# Substitutions at a nanobody interface with an N-acetyltransferase

The target is an N-acetyltransferase from Haloarculaceae, possibly one domain of the full protein.

Target sequence: MPGPVFCHSERLTYRLVDEGDYEFVRSNWNNPHVWRRMPINEALSRDGIAEWVEADETMHLLVCSDDDPETPLGLVYLFDIAPRSGHAELGYWLVPEAQGQGYATEAVDRCLQFAFGDQRLHKVIARIFAANGPSRRVVERFDFREEGRLREYHYTDGEYRDLLIYGLLSSEWDSA

Starting nanobody, numbered sequentially rather than by an antibody scheme: EVQLVESGGGLVQAGGSLRLSCVASGIILSEKYSAWYRQPPGNERDWVATIYRGMTLYADSVKGRFTVSRDNAKNTLYLQMNSLEPEDTATYYCWDDSEKIWGQGTLVTVSS

In silico complex, binder last:
């Protein structure tokens, strides 16, 4: 059984990740069409996914359509949450068939409302491959600023790739 | 035995208030996640309110009118429902992450 509903946005339902969802997360985490757009270093086993989902200082939300809330479309998450310093890192991915429909923008917006509104964080960062135009456009829509470029930081698909670091301050975020 | 038991439902006129309780026995309510859901007549179960790591979240339809809380000493989750509307008519369920279980439900009927 998928995890319980955590919250909603306009077209999307967000669920906690539960044991019944681990295979969906694991198979897509290791999927070249998904993970080569993400700064990850290695595949994870089912037990590794469980540990990652249940880790302290993280929040993982399974992204589902309101029209079919039992079928997952992807994941949006905050990790490395530092409550005293007030920052976290944002990550997300969608299965290929869910891309290009504005779902990433909607999911990121809802996650930012949680980070800045509910958790009262000061800053959110995102690390995005320089070649990942779609993801760069999503975060730039929310006025994330490019704060750095790590040259040849990840080895994927037989080549080294640059990693961009984006940041957004709570004072720069406009929820209205 | 492990269970969640909701109570406090009933018939109330629009504009009224009710307080629902969900008492856990055989388990301790999760420190991570507990929530209220409702199932309107003839419809699927909908999310209402959540306590997640001490933070509260609400569905748009109830925000400002409902308040979720918990009392760790009584091992009880509460839902205070104010300014009730006929659209709030439903069977209300609690859910807790510790054993990933549902309660039996309590019926709330809001008359116009």
């Amino acid at each position: 059984m998928p995890g319980p509903v955590f919250c909603h946005s306009e077209r999307l339902t967000y669920r906690l990740v539960d044991e019944g969802d681990y295979e969906f997360v694991r198979s897509n985490w290791n999927n070249p069409h998904v993970w080569r757009r993400m700064p990850i270093n290695e595949a994870l086993s089912r037990d590794g996914i469980a540990e990652w989902v249940e880790a302290d200082e993280t929040m993982h939300l399974l992204v589902c359509s309101d029209d079919d809330p039992e079928t997952p479309l992807g994941l949006v998450y905050l990790f490395d949450i530092a409550p005293r310093s007030g920052h976290a890192e944002l990550g997300y991915w969608l299965v290929p068939e869910a891309q290009g429909q504005g779902y990433a923008t909607e999911a990121v917006d809802r996650c930012l409302q949680f980070a800045f509104g509910d958790q009262r964080l000061h800053k959110v960062i995102a690390r995005i491959f320089a070649a990942n135009g779609p993801s760069r456009r999503v975060v730039e829509r929310f006025d994330f600023r490019e704060e750095g470029r790590l040259r040849e930081y990840h080895y994927t698909d037989g080549e080294y790739r640059d990693l961009l670091i984006y940041g957004l301050l709570s004072s720069e975020w406009d929820s209205a | 035995e492990v269970q969640l038991v909701e109570s406090g439902g009933g018939l109330v006129q629009a504009g009224g208030s009710l307080r629902l309780s969900c008492v856990a026995s055989g388990i301790i309510l999760s420190e991570k996640y507990s929530a209220w859901y409702r199932q309107p007549p003839g419809n699927e179960r909908d999310w209402v309110a959540t306590i997640y790591r001490g933070m509260t979240l609400y569905a748009d339809s109830v925000k400002g009118r409902f308040t979720v809380s918990r009392d760790n000493a009584k091992n009880t989750l509460y839902l205070q429902m104010n300014s009730l509307e006929p659209e709030d008519t439903a069977t209300y369920y609690c859910w807790d992450d510790s054993e990933k279980i549902w309660g039996q439900g309590t019926l709330v009927t809001v008359s116009s």

All structures here are computer models, and every effect on binding is predicted from them rather than measured.

## CDR2 and its surroundings

What happens when the starting binder takes four CDR2 substitutions: Thr50 to Ser, Met55 to Phe, Leu57 to Ala and Tyr58 to His?

Result: Predicted binding is stronger, and this candidate becomes the reference, the design against which new candidates are compared. Met55 lay against target Phe114, Asp118 and Gln119. Phe55 gives up Asp118 but adds Phe6, Thr58, Met59 and Ile81, a largely nonpolar patch that should suit an aromatic ring. Ser50 keeps threonine's contact with target Phe6 and adds hydrogen bonds to the backbone of Val5 and Phe6. Ala57 retains Phe6 but loses Asp118, while His58 grazes target Arg110 and Asp118, where tyrosine had no steady partner. The whole binder also shifts, so no single substitution can take the credit.

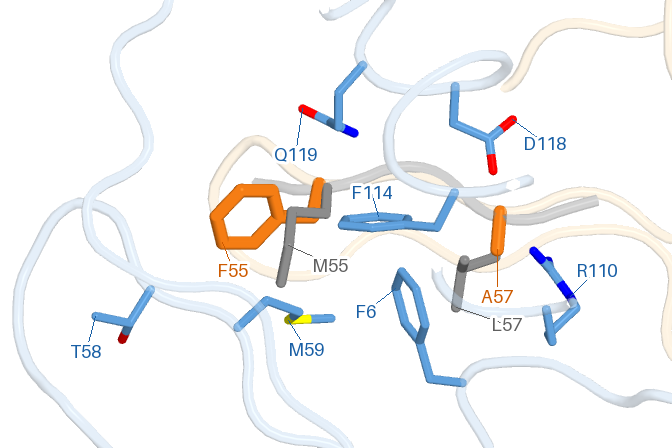
Met55 to Phe and Leu57 to Ala near target Phe6, Met59 and Phe114, with the old binder overlaid on the new pose, old side chains gray, new ones orange and target residues blue. Here and below, any dashes link polar atoms that lie close in one sampled model; the text follows the consensus of the predictions, so the two can differ.

How does the reference respond to Tyr33 to Ala, Tyr52 to Ile, Phe55 to Leu and Ala57 to Arg?

Result: This candidate is expected to be a much weaker binder, and the model cannot place it reliably. In the reference, Tyr33 covers target Pro4, Val5 and Leu16, and Tyr52 covers Phe6, Leu16 and Met59. Three aromatic rings disappear at once while a long, charged side chain arrives beside target Phe6. Any of these could contribute.

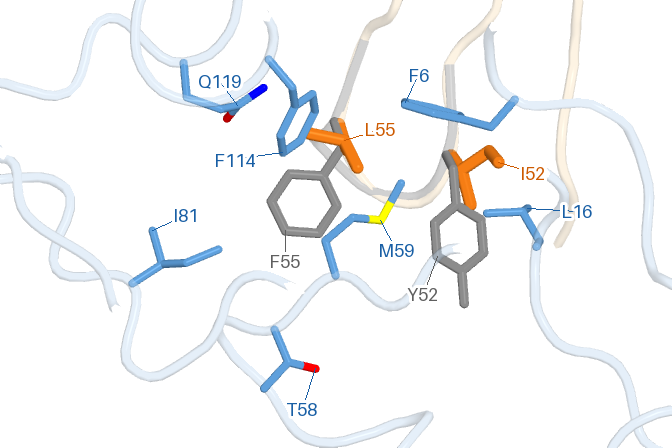
Phe55 to Leu and Tyr52 to Ile, overlaid on the reference pose near target Phe6, Leu16, Met59 and Phe114.

What about Ser50 to Thr, Phe55 to Gly, Ala57 to Glu and His58 to Tyr?

Result: The set is expected to hurt badly, and no dependable binding arrangement emerges. Positions 50 and 58 merely return to their starting residues. Glycine leaves no side chain to cover target Met59 and Phe114, and glutamate brings negative charge near target Phe6 and Asp118. These are plausible causes, but the candidate does not separate them.

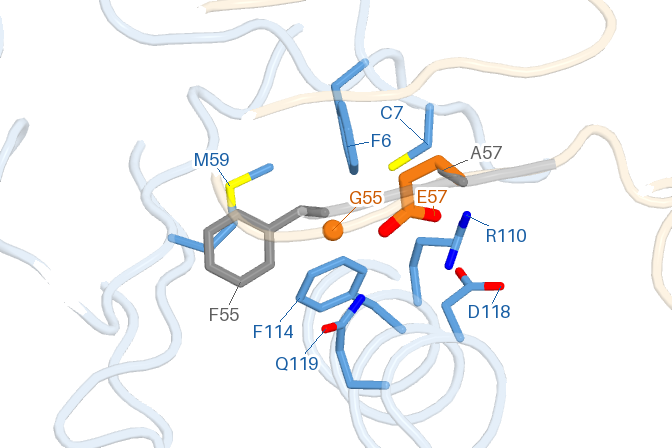
Phe55 to Gly and Ala57 to Glu, overlaid on the reference pose near target Phe6, Met59, Phe114 and Asp118.

## Position 55 and the patch around target Phe114

What does Phe55 to Leu do alone?

Result: Predicted binding is far weaker, with no trustworthy placement on the target. Leucine is hydrophobic too, so that property is evidently not enough. Its shorter, branched side chain may be unable to span the patch from target Met59 to Phe114 and Gln119.

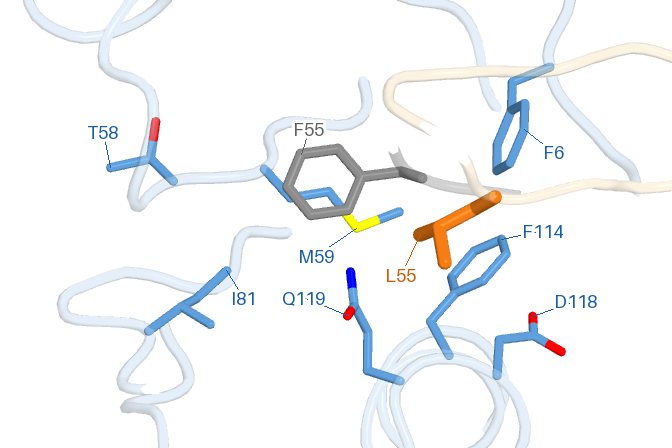
Phe55 to Leu, with target Phe6, Met59, Ile81, Phe114 and Gln119.

And Phe55 to Arg?

Result: Predicted binding is essentially unchanged, and the reference keeps Phe55. Arginine loses target Phe6 and Ile81, but still lies against Met59, Phe114 and Gln119, and it hydrogen-bonds to the backbone of target Thr58. Its long chain and flat tip may stand in for the ring. Reach and shape seem to matter more here than hydrophobicity alone, which also fits the long methionine of the starting binder.

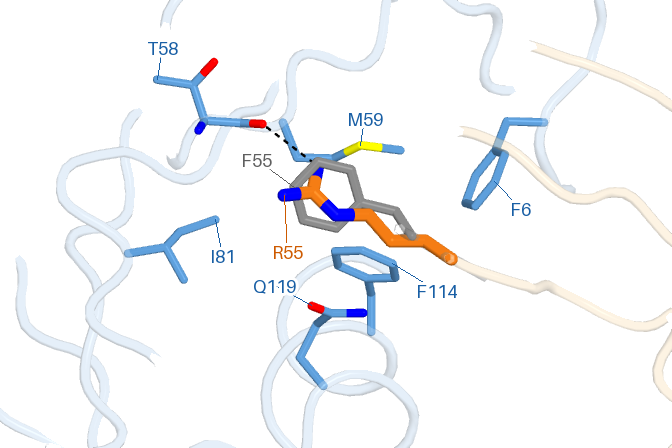
Phe55 to Arg, with target Thr58, Met59, Phe114 and Gln119.

## CDR1 and the target's N-terminal segment

What follows from Tyr33 to Val?

Result: The substitution is expected to help, and Val33 joins the reference. Valine keeps tyrosine's contacts with target Pro4 and Leu16, two nonpolar partners, but gives up the packing and backbone hydrogen bond at Val5. Elsewhere, binder Trp47 leaves target Phe6, and Ser50 and Arg53 lose their bonds to the backbone of target Val5 and Ala55, respectively. Binder His58 gains a hydrogen bond to target Asp118. A smaller side chain may let the binder settle more favorably, though the contacts alone do not explain the gain.

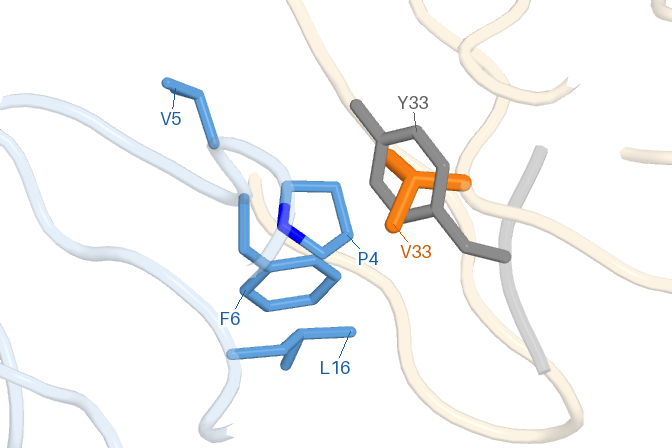
Tyr33 to Val, with target Pro4, Val5, Phe6 and Leu16.

## CDR2 beside target Phe6 and Arg110

What is the effect of changing the binder's Ala59 to Leu?

Result: This candidate is expected to be a weaker binder, so alanine stays. Ala59 only brushes target Arg110, and leucine finds no steady partner at all. The extra nonpolar bulk adds no packing, but so small a change in contacts leaves the decline largely unexplained.

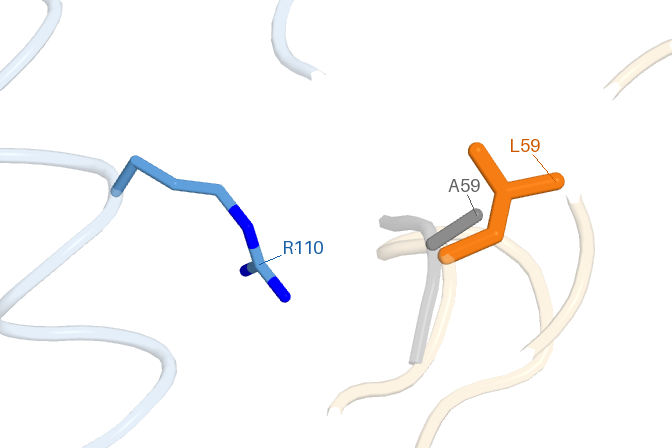
Ala59 to Leu, with target Arg110.

How does Ser50 to Asp fare?

Result: Predicted binding is much weaker, and the binder's position becomes uncertain. Ser50 sits against target Phe6 and hydrogen-bonds to its backbone. Aspartate is larger and charged, and shielding that charge from water beside an aromatic ring is probably costly. It also lacks serine's hydroxyl, which can donate a hydrogen bond.

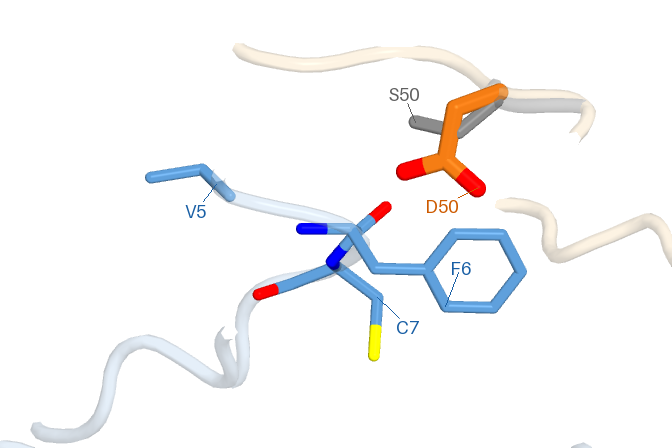
Ser50 to Asp, overlaid on the reference pose near target Val5, Phe6 and Cys7.

What if the substitution is Ser50 to Leu?

Result: It is expected to hurt severely. Leucine touches target Pro4 and Phe6, but the backbone hydrogen bond is gone and the binder adopts a different pose. Taken with aspartate, this suggests that the site favors a small, neutral residue bearing a hydroxyl, such as serine or the original threonine.

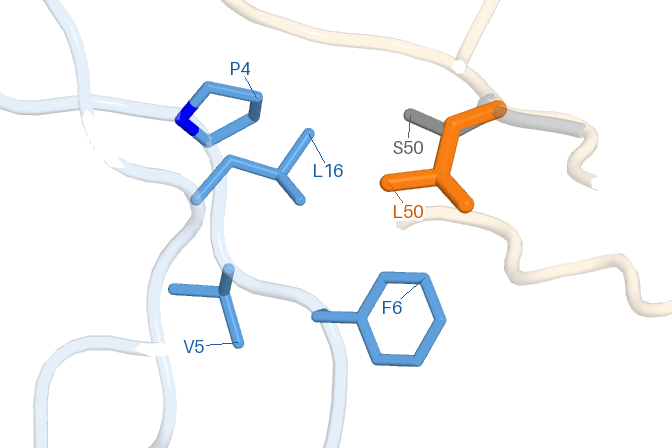
Ser50 to Leu, with the old binder overlaid on the new pose near target Pro4, Phe6 and Leu16.

Where does Ala57 to His lead?

Result: The candidate is expected to be a far weaker binder, and the model finds no convincing complex. Ala57 rests its methyl group on target Phe6. A rigid, polar ring may fit poorly there. Size is unlikely to be the whole story, since the starting binder accommodated leucine at this position, albeit in a shifted pose.

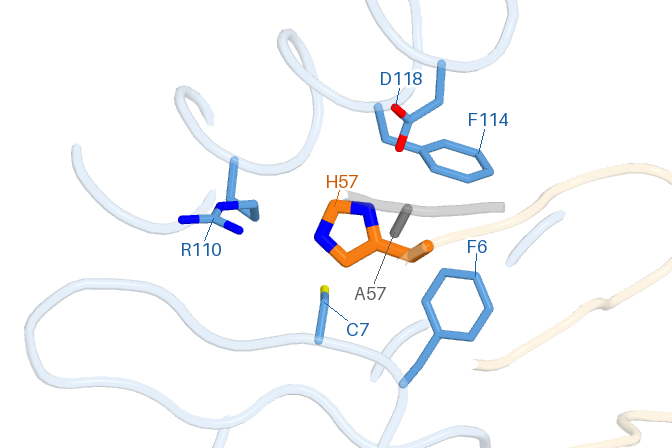
Ala57 to His, with target Phe6, Arg110, Phe114 and Asp118.

What comes of combining Ser50 to Val, Phe55 to Met, Ala57 to Asn and His58 to Arg?

Result: Predicted binding is far weaker, again without a reliable placement. Valine removes the hydroxyl at position 50, methionine replaces the ring facing target Phe114, and asparagine puts a polar group beside target Phe6. Arginine replaces a histidine that hydrogen-bonds to target Asp118 and, through backbone, to Arg110. A salt bridge to Asp118 might look attractive on paper, but this candidate offers no evidence for one, and the four effects cannot be disentangled.

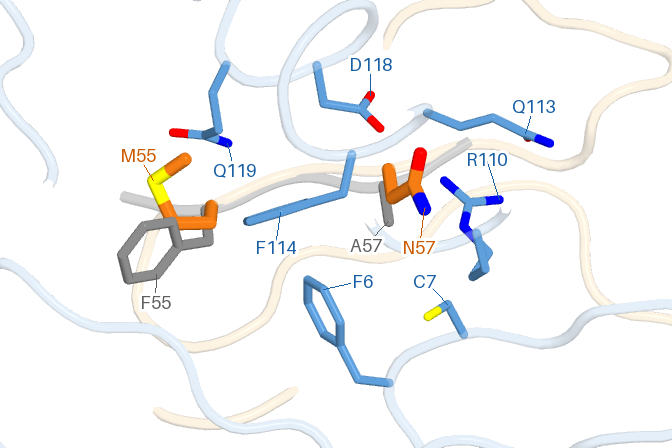
Phe55 to Met and Ala57 to Asn, overlaid on the reference pose near target Phe6, Phe114, Asp118 and Gln119.

## The CDR2 and CDR3 faces

What happens with Tyr52 to Arg, His58 to Asn, Asp97 to Thr and Lys100 to Tyr?

Result: Together they are expected to hurt greatly. Yet Arg52 still meets target Phe6 and Leu16, Asn58 keeps the hydrogen bonds to Arg110 and Asp118, and Thr97 stays on Pro4. Tyr100 loses only lysine's faint touch on target Met1. The contacts do not explain the drop. One possibility is that a charged arginine suits the nonpolar Phe6 and Leu16 less well than tyrosine does.

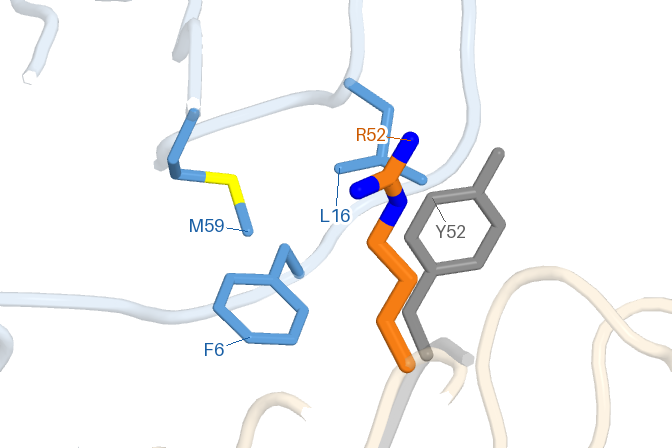
Tyr52 to Arg, with target Phe6, Leu16 and Met59.

What does Ala57 to Arg do by itself?

Result: Predicted binding is much weaker, and the model cannot settle on a complex. Target Asp118 is nearby, but so is the positively charged Arg110, and alanine's actual partner is the ring of Phe6. As with histidine, a large polar side chain seems ill suited to this spot.

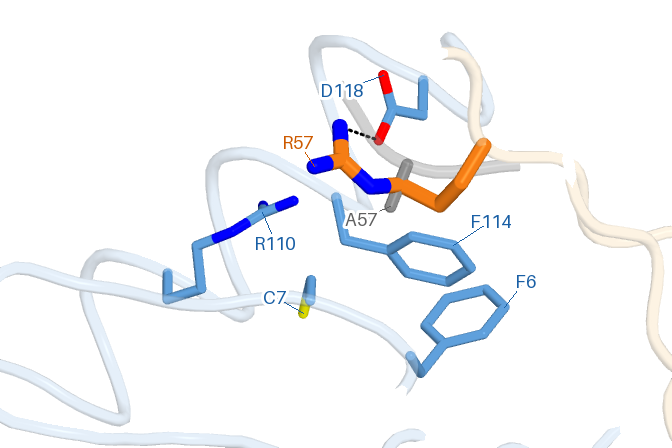
Ala57 to Arg, with target Phe6, Arg110, Phe114 and Asp118.

How do Thr56 to Ser and Asp97 to Ser fare together?

Result: This candidate is expected to be a stronger binder, and both serines enter the reference. Thr56 only skimmed target Phe6, Phe114, Asp118 and Gln119, whereas Ser56 makes a backbone hydrogen bond with Gln119. Binder His58 adds one with Asp118. Ser97 touches target Pro4 as aspartate did, but without a charge. Dropping threonine's methyl may let CDR2 sit closer to the target helix, although neither substitution is tested alone.

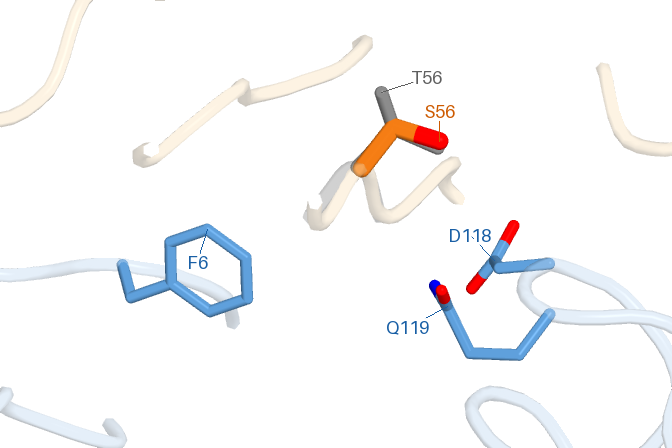
Thr56 to Ser, with target Phe6, Asp118 and Gln119.

What about Phe55 to Ile, Ser56 to Tyr, His58 to Pro and Ser97 to Asp?

Result: Predicted binding is far weaker, so the reference stands. Ile55 keeps only target Phe114 from the broad patch that phenylalanine covered. Tyr56 and Pro58 merely graze target Asp118, and the hydrogen bonds to Arg110, Asp118 and Gln119 vanish. Proline has neither a backbone NH nor a polar side chain to offer. Asp97 still touches target Pro4, but binder Lys32 loses its salt bridge to target Asp18. The losses probably add up, in unknown shares.

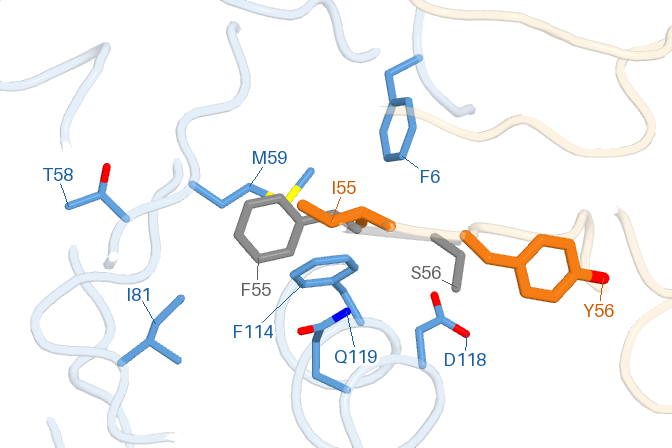
Phe55 to Ile and Ser56 to Tyr, with target Met59, Phe114, Asp118 and Gln119.

## The whole interface

The best design overall carries Tyr33 to Val, Thr50 to Ser, Met55 to Phe, Thr56 to Ser, Leu57 to Ala, Tyr58 to His and Asp97 to Ser. It is expected to be a much stronger binder than the starting nanobody, and its interface is modelled with confidence.

Final sequence: EVQLVESGGGLVQAGGSLRLSCVASGIILSEKVSAWYRQPPGNERDWVASIYRGFSAHADSVKGRFTVSRDNAKNTLYLQMNSLEPEDTATYYCWDSSEKIWGQGTLVTVSS

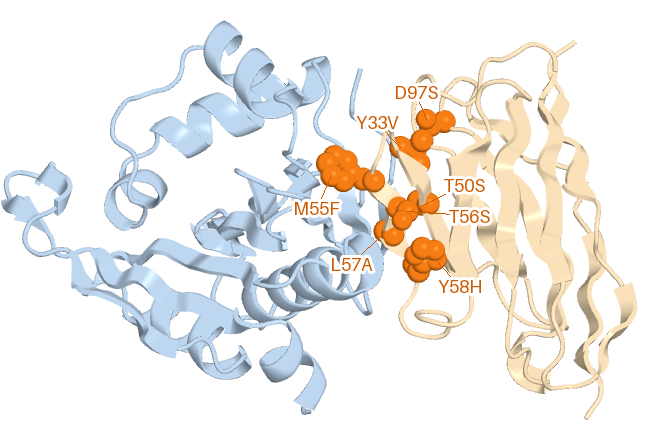
The final complex, with the target pale blue, the binder pale orange and side chains that differ from the start as orange spheres.

The predictions favor a binder that surrounds target Phe6, using a small hydroxyl residue at position 50, tyrosine at 52 and a small nonpolar residue at 57. Position 55 needs reach across target Met59, Phe114 and Gln119, supplied by phenylalanine or about equally by arginine. Compact valine at 33 suits target Pro4 and Leu16, with Ser97 also against Pro4.

Around this core, the favored design hydrogen-bonds Ser56 and His58 to the helical residues Arg110, Asp118 and Gln119 of the target. Binder Lys32 pairs with target Asp18, while framework Tyr37 and Trp47 meet target His8.

The predictions argue against aspartate or leucine at 50, leucine at 55, histidine or arginine at 57 and, less strongly, leucine at 59. They also suggest caution with any combination that strips the hydrogen bonds from positions 56 and 58.